Student: The target is a bacterial VOC family protein: MPAQLNHTIVWCHDKMQSSAFVADILGLPAPRQFMHFQVVDLDNGVSLDFMEKEGDVALQRYAFLIGEDEFDTVFERISAAGPYWADPPCSKPGEINRHDGGRGVYFADPNGHLLEVITRPYG

The starting binder is a nanobody, numbered sequentially rather than by an antibody scheme: EVQLVESGGGLVQAGGSLRLFCAASGFTIEFYNMAWLRQAPGKRREWVALITVLGYISYAKSVKDRFTISRDNAKNTVSLQMNSLKPEDTAIYFCAKQEIEDPGAALSWGQGTQVTVSS

Folding the sequences together gives this model.
Amino acid sequence: MPAQLNHTIVWCHDKMQSSAFVADILGLPAPRQFMHFQVVDLDNGVSLDFMEKEGDVALQRYAFLIGEDEFDTVFERISAAGPYWADPPCSKPGEINRHDGGRGVYFADPNGHLLEVITRPYG
Amino acid sequence: EVQLVESGGGLVQAGGSLRLFCAASGFTIEFYNMAWLRQAPGKRREWVALITVLGYISYAKSVKDRFTISRDNAKNTVSLQMNSLKPEDTAIYFCAKQEIEDPGAALSWGQGTQVTVSS
């Protein structure tokens, strides 16, 4: 079998808040506890393992592929949560993009990680 | 040009209070995580307080419950209320901007403001 990402850690200031935010935005099942993590299971079998740390959290980017039929509902939640942008770095605030024939939008999580939803892969 | 200008430092007796201010220009603080850092003589620069784009606030353990970070998007300023000051809080305090659209970018910070706490 070709290599597939199985899981990754998302470092955060508050694992309950951070994991719930992502699950709510994307319309995923409620996070589950595993060891010291709060875990968000993605629809492709990958999990995001939220782990707390003190101090600064190095900011990361996470992009999620969603269906075109889901975009409006997800975007409604994104726009209600805070600022959003069509392009990085914080470019075209209050807009979405239509790159590669789909739709996309950037937004921040509670830690300041840059999240993105797209309906078609870039490239 | 991005600039961060800290002010409000000074000499204060232990147990006293100070309020630091950071005036930002060249960008809108609303879209960035903003932080306070400090550096004591002979020590590494350390994180003190953070306010994120979504308003989540985090503090270093050594200052928790004594310091309060806030921001005023209308004035484009960040402040740090410091209460119950201790001699160990003596340092140069820096206001910092943390990039979210370029996670590998270094923090930008100002020239700093000196806080000296006498016993």

Where do they meet?

Tutor: Mostly along target loops. The binder's CDR1 lies against target Pro83 and Trp85, CDR2 covers target His13, Phe21 and Ala108 through Asn111, and CDR3 reaches target Leu59 and Pro89. Framework Lys61 forms a salt bridge with target Glu54. All structures and effects on binding here are computed predictions, not laboratory measurements.

Student: With the start as our working design, would leucine 54 to tyrosine plus serine 58 to threonine improve it?

Tutor: No, a large setback is predicted. Leu54 nestles against target Phe21, Asp109 and Pro110, while Ser58 grazes target His13. The edited binder cannot be placed reliably. Tyrosine may be too bulky, but either edit could be responsible.

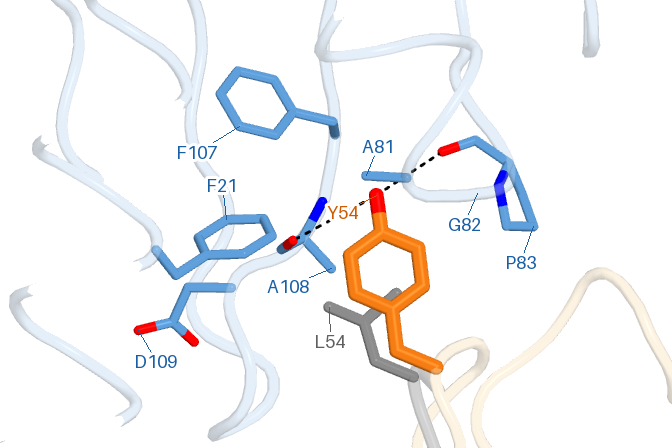
Leucine 54 to tyrosine near target Phe21 and Asp109, with the old side chain gray, the new orange and target residues blue. In every panel, a dashed line is a polar contact in that particular model; the description keeps to bonds found in a majority of the models.

Student: Would serine 58 to glutamate change the binding?

Tutor: Yes, predicted binding is much weaker. Serine's light touch on target His13 gives way to an uncertain pose. Target Glu54 and Asp56 lie nearby and may repel another negative charge.

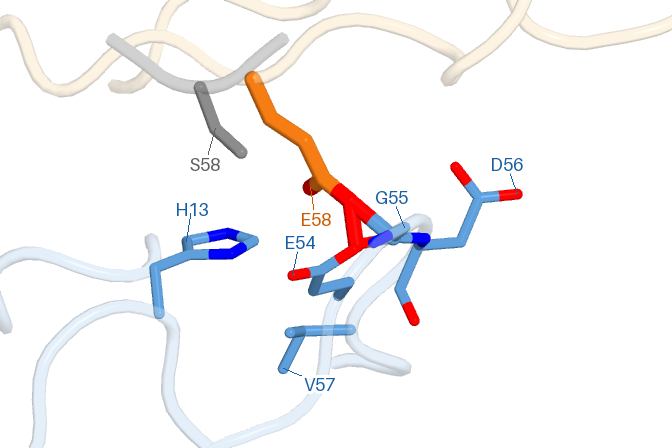
Serine 58 to glutamate near target His13, Glu54 and Asp56.

Student: Would a design with leucine 54 to valine outcompete the working design?

Tutor: No, it is expected to lose badly. No dependable complex emerges. Valine is hydrophobic too, but shorter, so it probably cannot fill leucine's place between target Phe21 and Pro110.

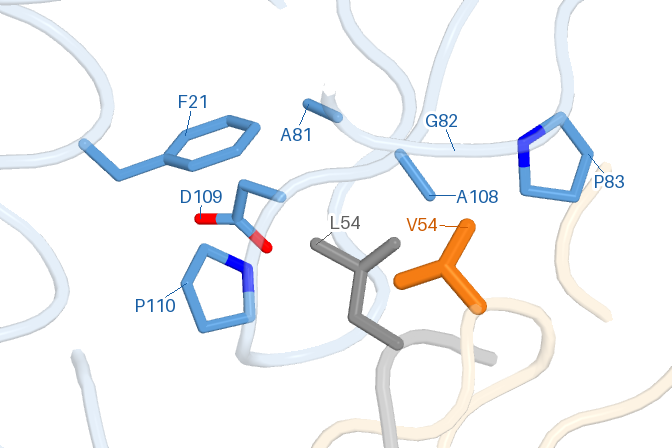
Leucine 54 to valine beside target Phe21 and Pro110.

Student: Would leucine 54 to phenylalanine with tyrosine 56 to leucine be an improvement?

Tutor: No, the prediction is a severe setback. Leu54's packing and Tyr56's contact with target His13 are altered together, and the binder's placement becomes doubtful. Shape may matter beyond hydrophobicity, though the edits cannot be separated.

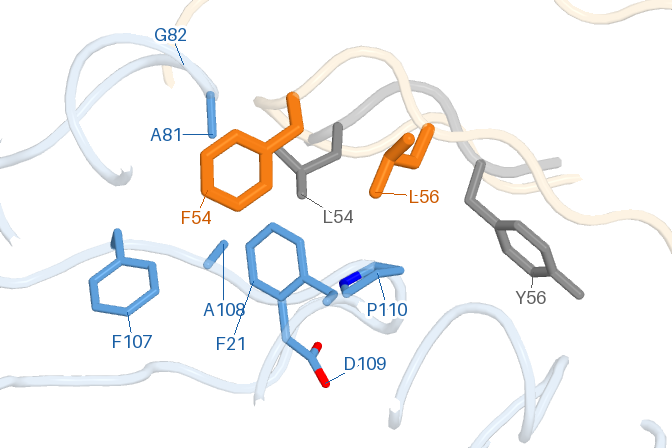
Leucine 54 to phenylalanine and tyrosine 56 to leucine near target Phe21 and Pro110.

Student: Would the binder hold on any differently with glutamate 101 to serine?

Tutor: Yes, far more strongly in the prediction. Glu101 lies against target Pro88 and Pro89, which offer its charge no partner. Serine keeps the Pro89 contact, plausibly without the cost of stripping water from a carboxylate. Binder Tyr56 also shifts from target His13 to Pro110. This becomes the working design.

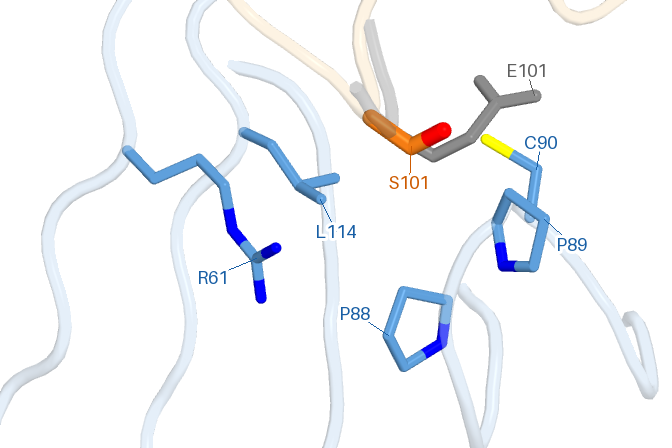
Glutamate 101 to serine beside target Pro88 and Pro89.

Student: Would asparagine 33 to aspartate plus leucine 54 to arginine beat it?

Tutor: No, that design is predicted to lose heavily. Asn33 hydrogen-bonds to the backbone of target Asn111, and Leu54 occupies a largely nonpolar patch. With both charged, no convincing pose appears, perhaps because burying charge there is costly.

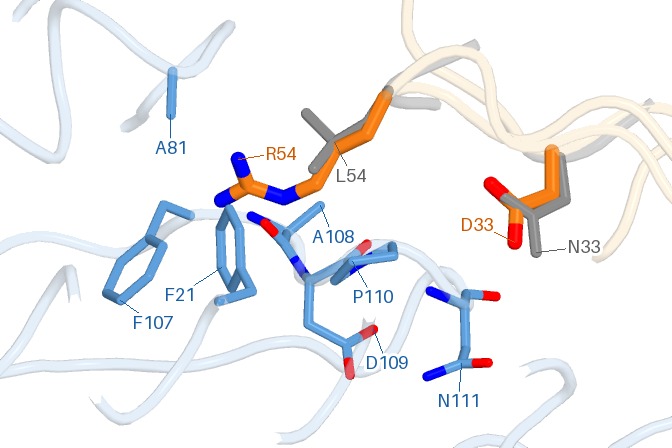
Leucine 54 to arginine and asparagine 33 to aspartate, overlaid on the earlier pose near target Phe21 and Asn111.

Student: Would we gain from valine 53 to leucine with serine 101 to proline?

Tutor: No, the computed setback is large. Position 53 trades target Pro83 for Trp85, and position 101 leaves target Pro89 for Leu59, Gln60 and Arg61. Binder Asp102 gains a salt bridge to that arginine, but Ile100 loses target Leu59 and Gly112. Proline's rigidity may reshape CDR3 unfavorably.

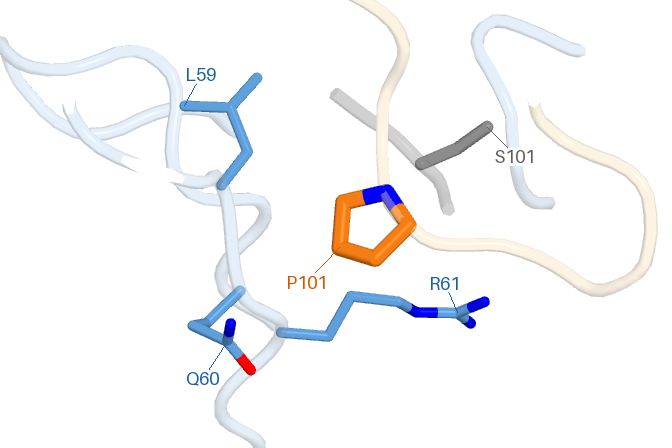
Serine 101 to proline near target Leu59, Gln60 and Arg61, with the old binder overlaid on the new pose.

Student: Would valine 53 to leucine with proline 103 to tryptophan alter binding?

Tutor: No, predicted binding is essentially unchanged, so neither edit is kept. Leu53 again meets target Trp85 and Ala108. Trp103 gives up proline's contacts with target Leu59, Gln60 and Arg61, while binder Tyr32 gains target Cys90. Gains and losses may cancel. This also points toward Pro101 as the previous design's problem.

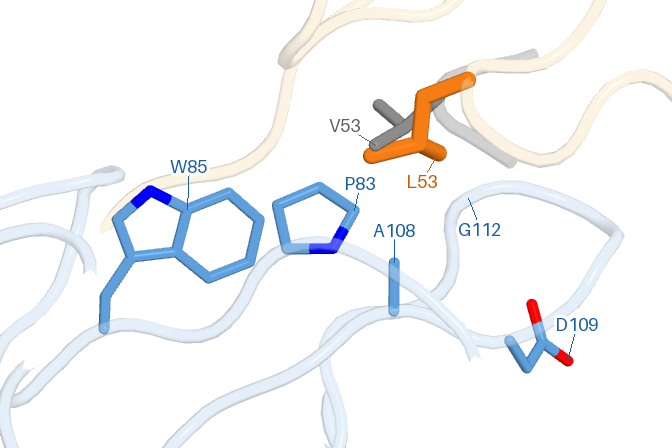
Valine 53 to leucine among target Pro83, Trp85 and Ala108.

Student: Would a design with isoleucine 100 to alanine win the competition for the target?

Tutor: No, it is expected to fall far behind. Ile100 spans target Leu59, Trp85, Cys90 and Gly112, whereas alanine meets only target Leu114. Its lone methyl group probably leaves a hydrophobic hollow underfilled.

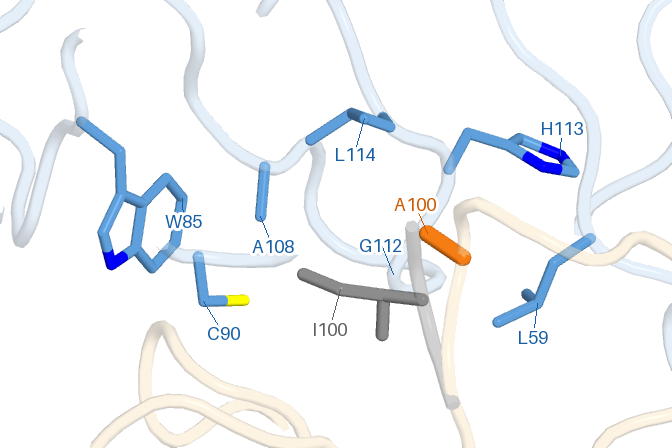
Isoleucine 100 to alanine among target Leu59, Trp85 and Leu114.

Student: Would glutamate 99 to aspartate plus leucine 107 to tyrosine improve the working design?

Tutor: Yes, an improvement is predicted, and both edits carry forward. Position 99 only brushes target Leu59 either way. Leu107 has no lasting contact, but tyrosine hydrogen-bonds to target Asp56. That bond may help, although neither edit is tested alone.

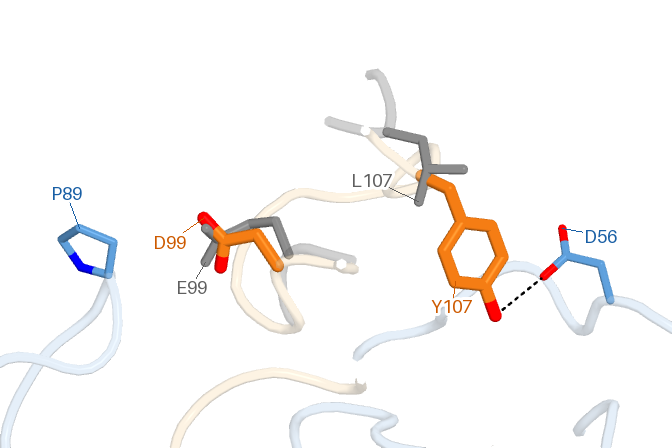
Leucine 107 to tyrosine and glutamate 99 to aspartate, with target Asp56 and Pro89.

Student: Would tyrosine 56 to arginine make a difference?

Tutor: Yes, modelled binding is far weaker. Tyr56 now rests on target Gln17 and Pro110, and with arginine the binder has no trustworthy placement. A flexible, charged chain may be a poor substitute for a flat ring against proline.

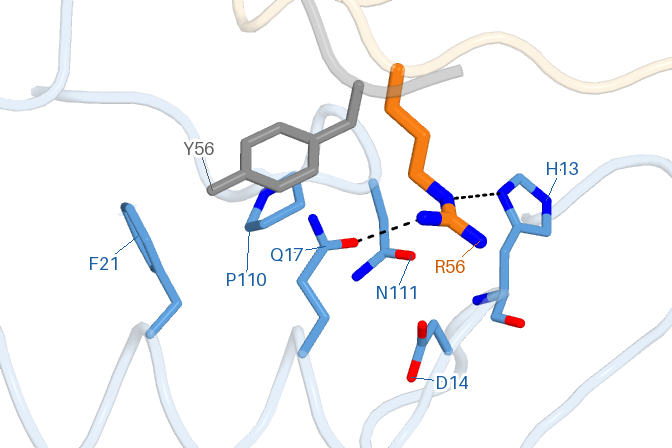
Tyrosine 56 to arginine near target Gln17 and Pro110.

Student: Would tyrosine 56 to histidine give a stronger competitor?

Tutor: No, it is predicted to lose. Histidine keeps both contacts and even adds a hydrogen bond to target Gln17. Tyrosine's larger ring may be worth more than that bond.

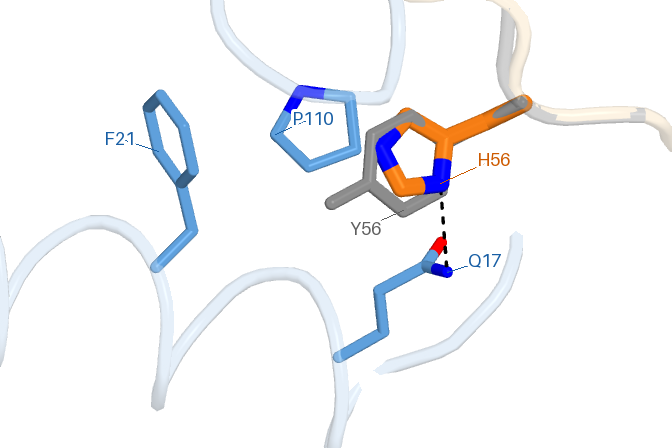
Tyrosine 56 to histidine near target Gln17, Phe21 and Pro110.

Student: Would glutamine 98 to arginine be a step up?

Tutor: Yes, the prediction improves, and Arg98 joins the working design. Glutamine simply leans on target Leu59. Arginine retains that contact, adding a salt bridge to target Asp56 and a hydrogen bond to the backbone of target Val57. Its reach and positive charge appear to suit this acidic loop.

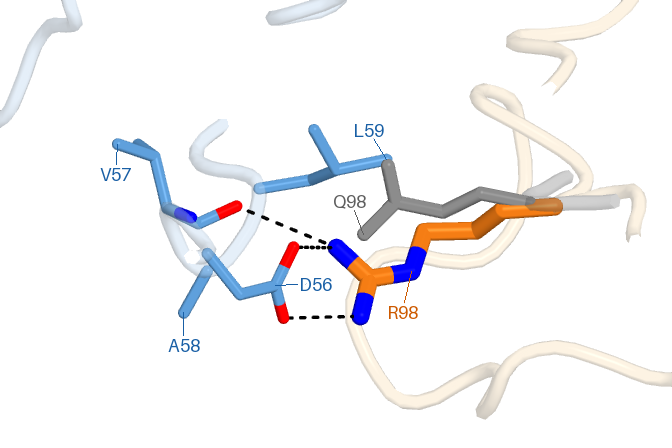
Glutamine 98 to arginine beside target Asp56, Val57 and Leu59.

Student: Would proline 103 to phenylalanine with tyrosine 107 to lysine affect binding?

Tutor: Yes, it is predicted to weaken greatly. Pro103 sits against target Leu59 and Arg61, and Tyr107 now only skims target Asp56. Neither replacement holds a contact. Binder Lys61 also loses its salt bridge to target Glu54, suggesting wider disruption.

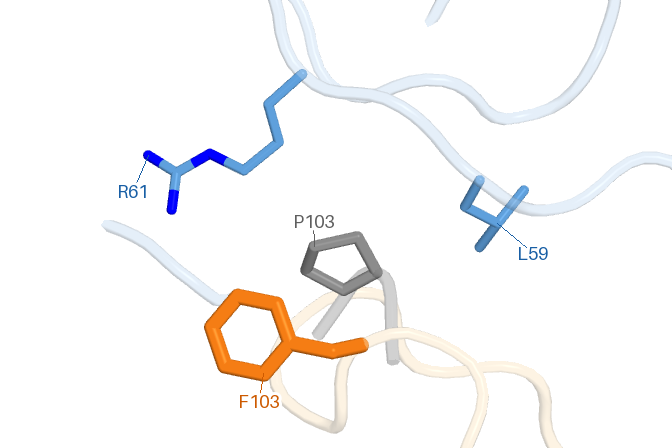
Proline 103 to phenylalanine near target Leu59 and Arg61.

Student: Would asparagine 33 to methionine plus tyrosine 56 to threonine outdo the working design?

Tutor: No, a heavy loss is expected. Met33 touches target Leu59 but forfeits the hydrogen bond to target Asn111. Thr56 keeps target Pro110 but not Gln17. Both losses could contribute.

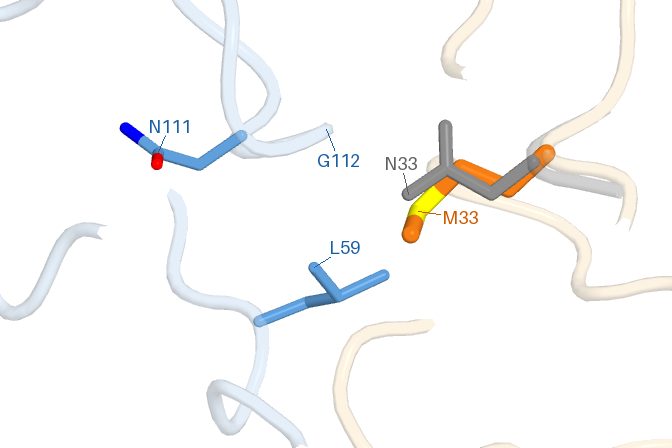
Asparagine 33 to methionine near target Leu59 and Asn111.

Student: Would tyrosine 107 to valine make a better binder?

Tutor: No, it is a major predicted setback. Valine lacks even tyrosine's faint contact with target Asp56, and binder Arg98 loses its hydrogen bond to target Val57. Tyrosine may therefore help by positioning its neighbors.

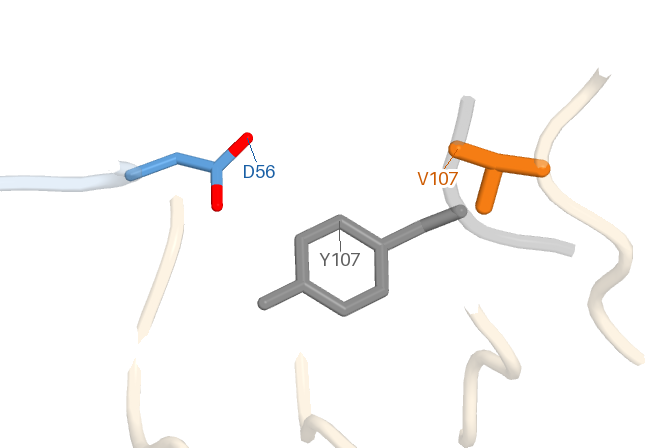
Tyrosine 107 to valine near target Asp56.

Student: Would binding differ with proline 103 to leucine?

Tutor: Yes, computed binding is much weaker. Both residues meet target Leu59 and Arg61, so the contacts do not explain it. Proline may steady the loop, although the earlier design pairing Trp103 with Leu53 manages without it.

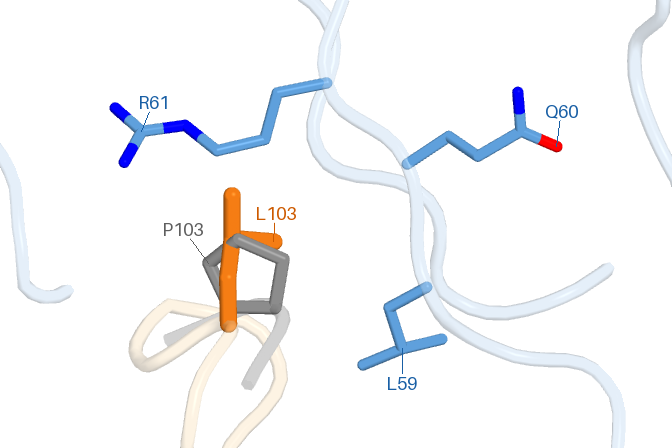
Proline 103 to leucine beside target Leu59 and Arg61.

Student: Would phenylalanine 31 to tryptophan with tyrosine 56 to threonine outcompete the working design?

Tutor: No, it is predicted to lose. Trp31 keeps phenylalanine's contacts with target Pro83 and Trp85 and adds target Pro93, while Thr56 again drops target Gln17. Losing the tyrosine ring may be the cost, but tryptophan's own effect is unresolved.

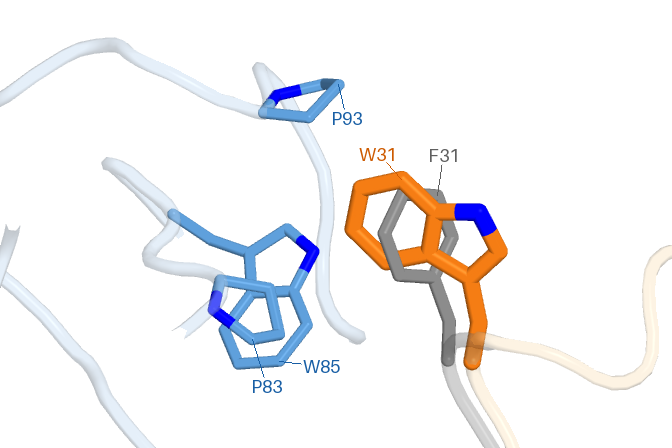
Phenylalanine 31 to tryptophan near target Pro83, Trp85 and Pro93.

Student: Which design comes out best overall?

Tutor: The one carrying Arg98, Asp99, Ser101 and Tyr107, with a confidently modelled interface and far better predicted binding than the start: EVQLVESGGGLVQAGGSLRLFCAASGFTIEFYNMAWLRQAPGKRREWVALITVLGYISYAKSVKDRFTISRDNAKNTVSLQMNSLKPEDTAIYFCAKRDISDPGAAYSWGQGTQVTVSS

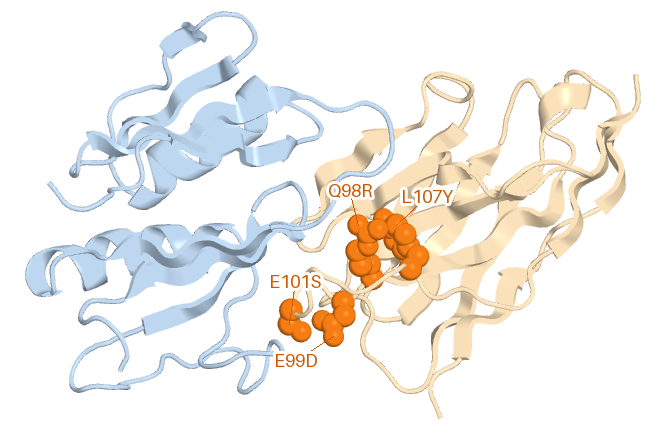
The whole complex, with the target pale blue, the binder pale orange and side chains differing from the start as orange spheres.

Student: What does this target want from a binder?

Tutor: The predictions favor closely fitted hydrophobic side chains: Leu54 against target Phe21 and Pro110, and Ile100 against target Leu59 and Trp85. Around them, they favor tyrosine at binder positions 56 and 107, a small serine at 101, proline at 103, and arginine at 98 facing target Asp56. Binder Phe31 and Val53 add nonpolar packing, while Asn33 and Thr52 hydrogen-bond to the target backbone.

They disfavor shrinking binder positions 54 or 100, replacing Tyr56 or Tyr107, and putting glutamate at 58 or 101. Aromatic or charged residues at 54 and proline at 101 also look risky, though that evidence comes only from paired edits.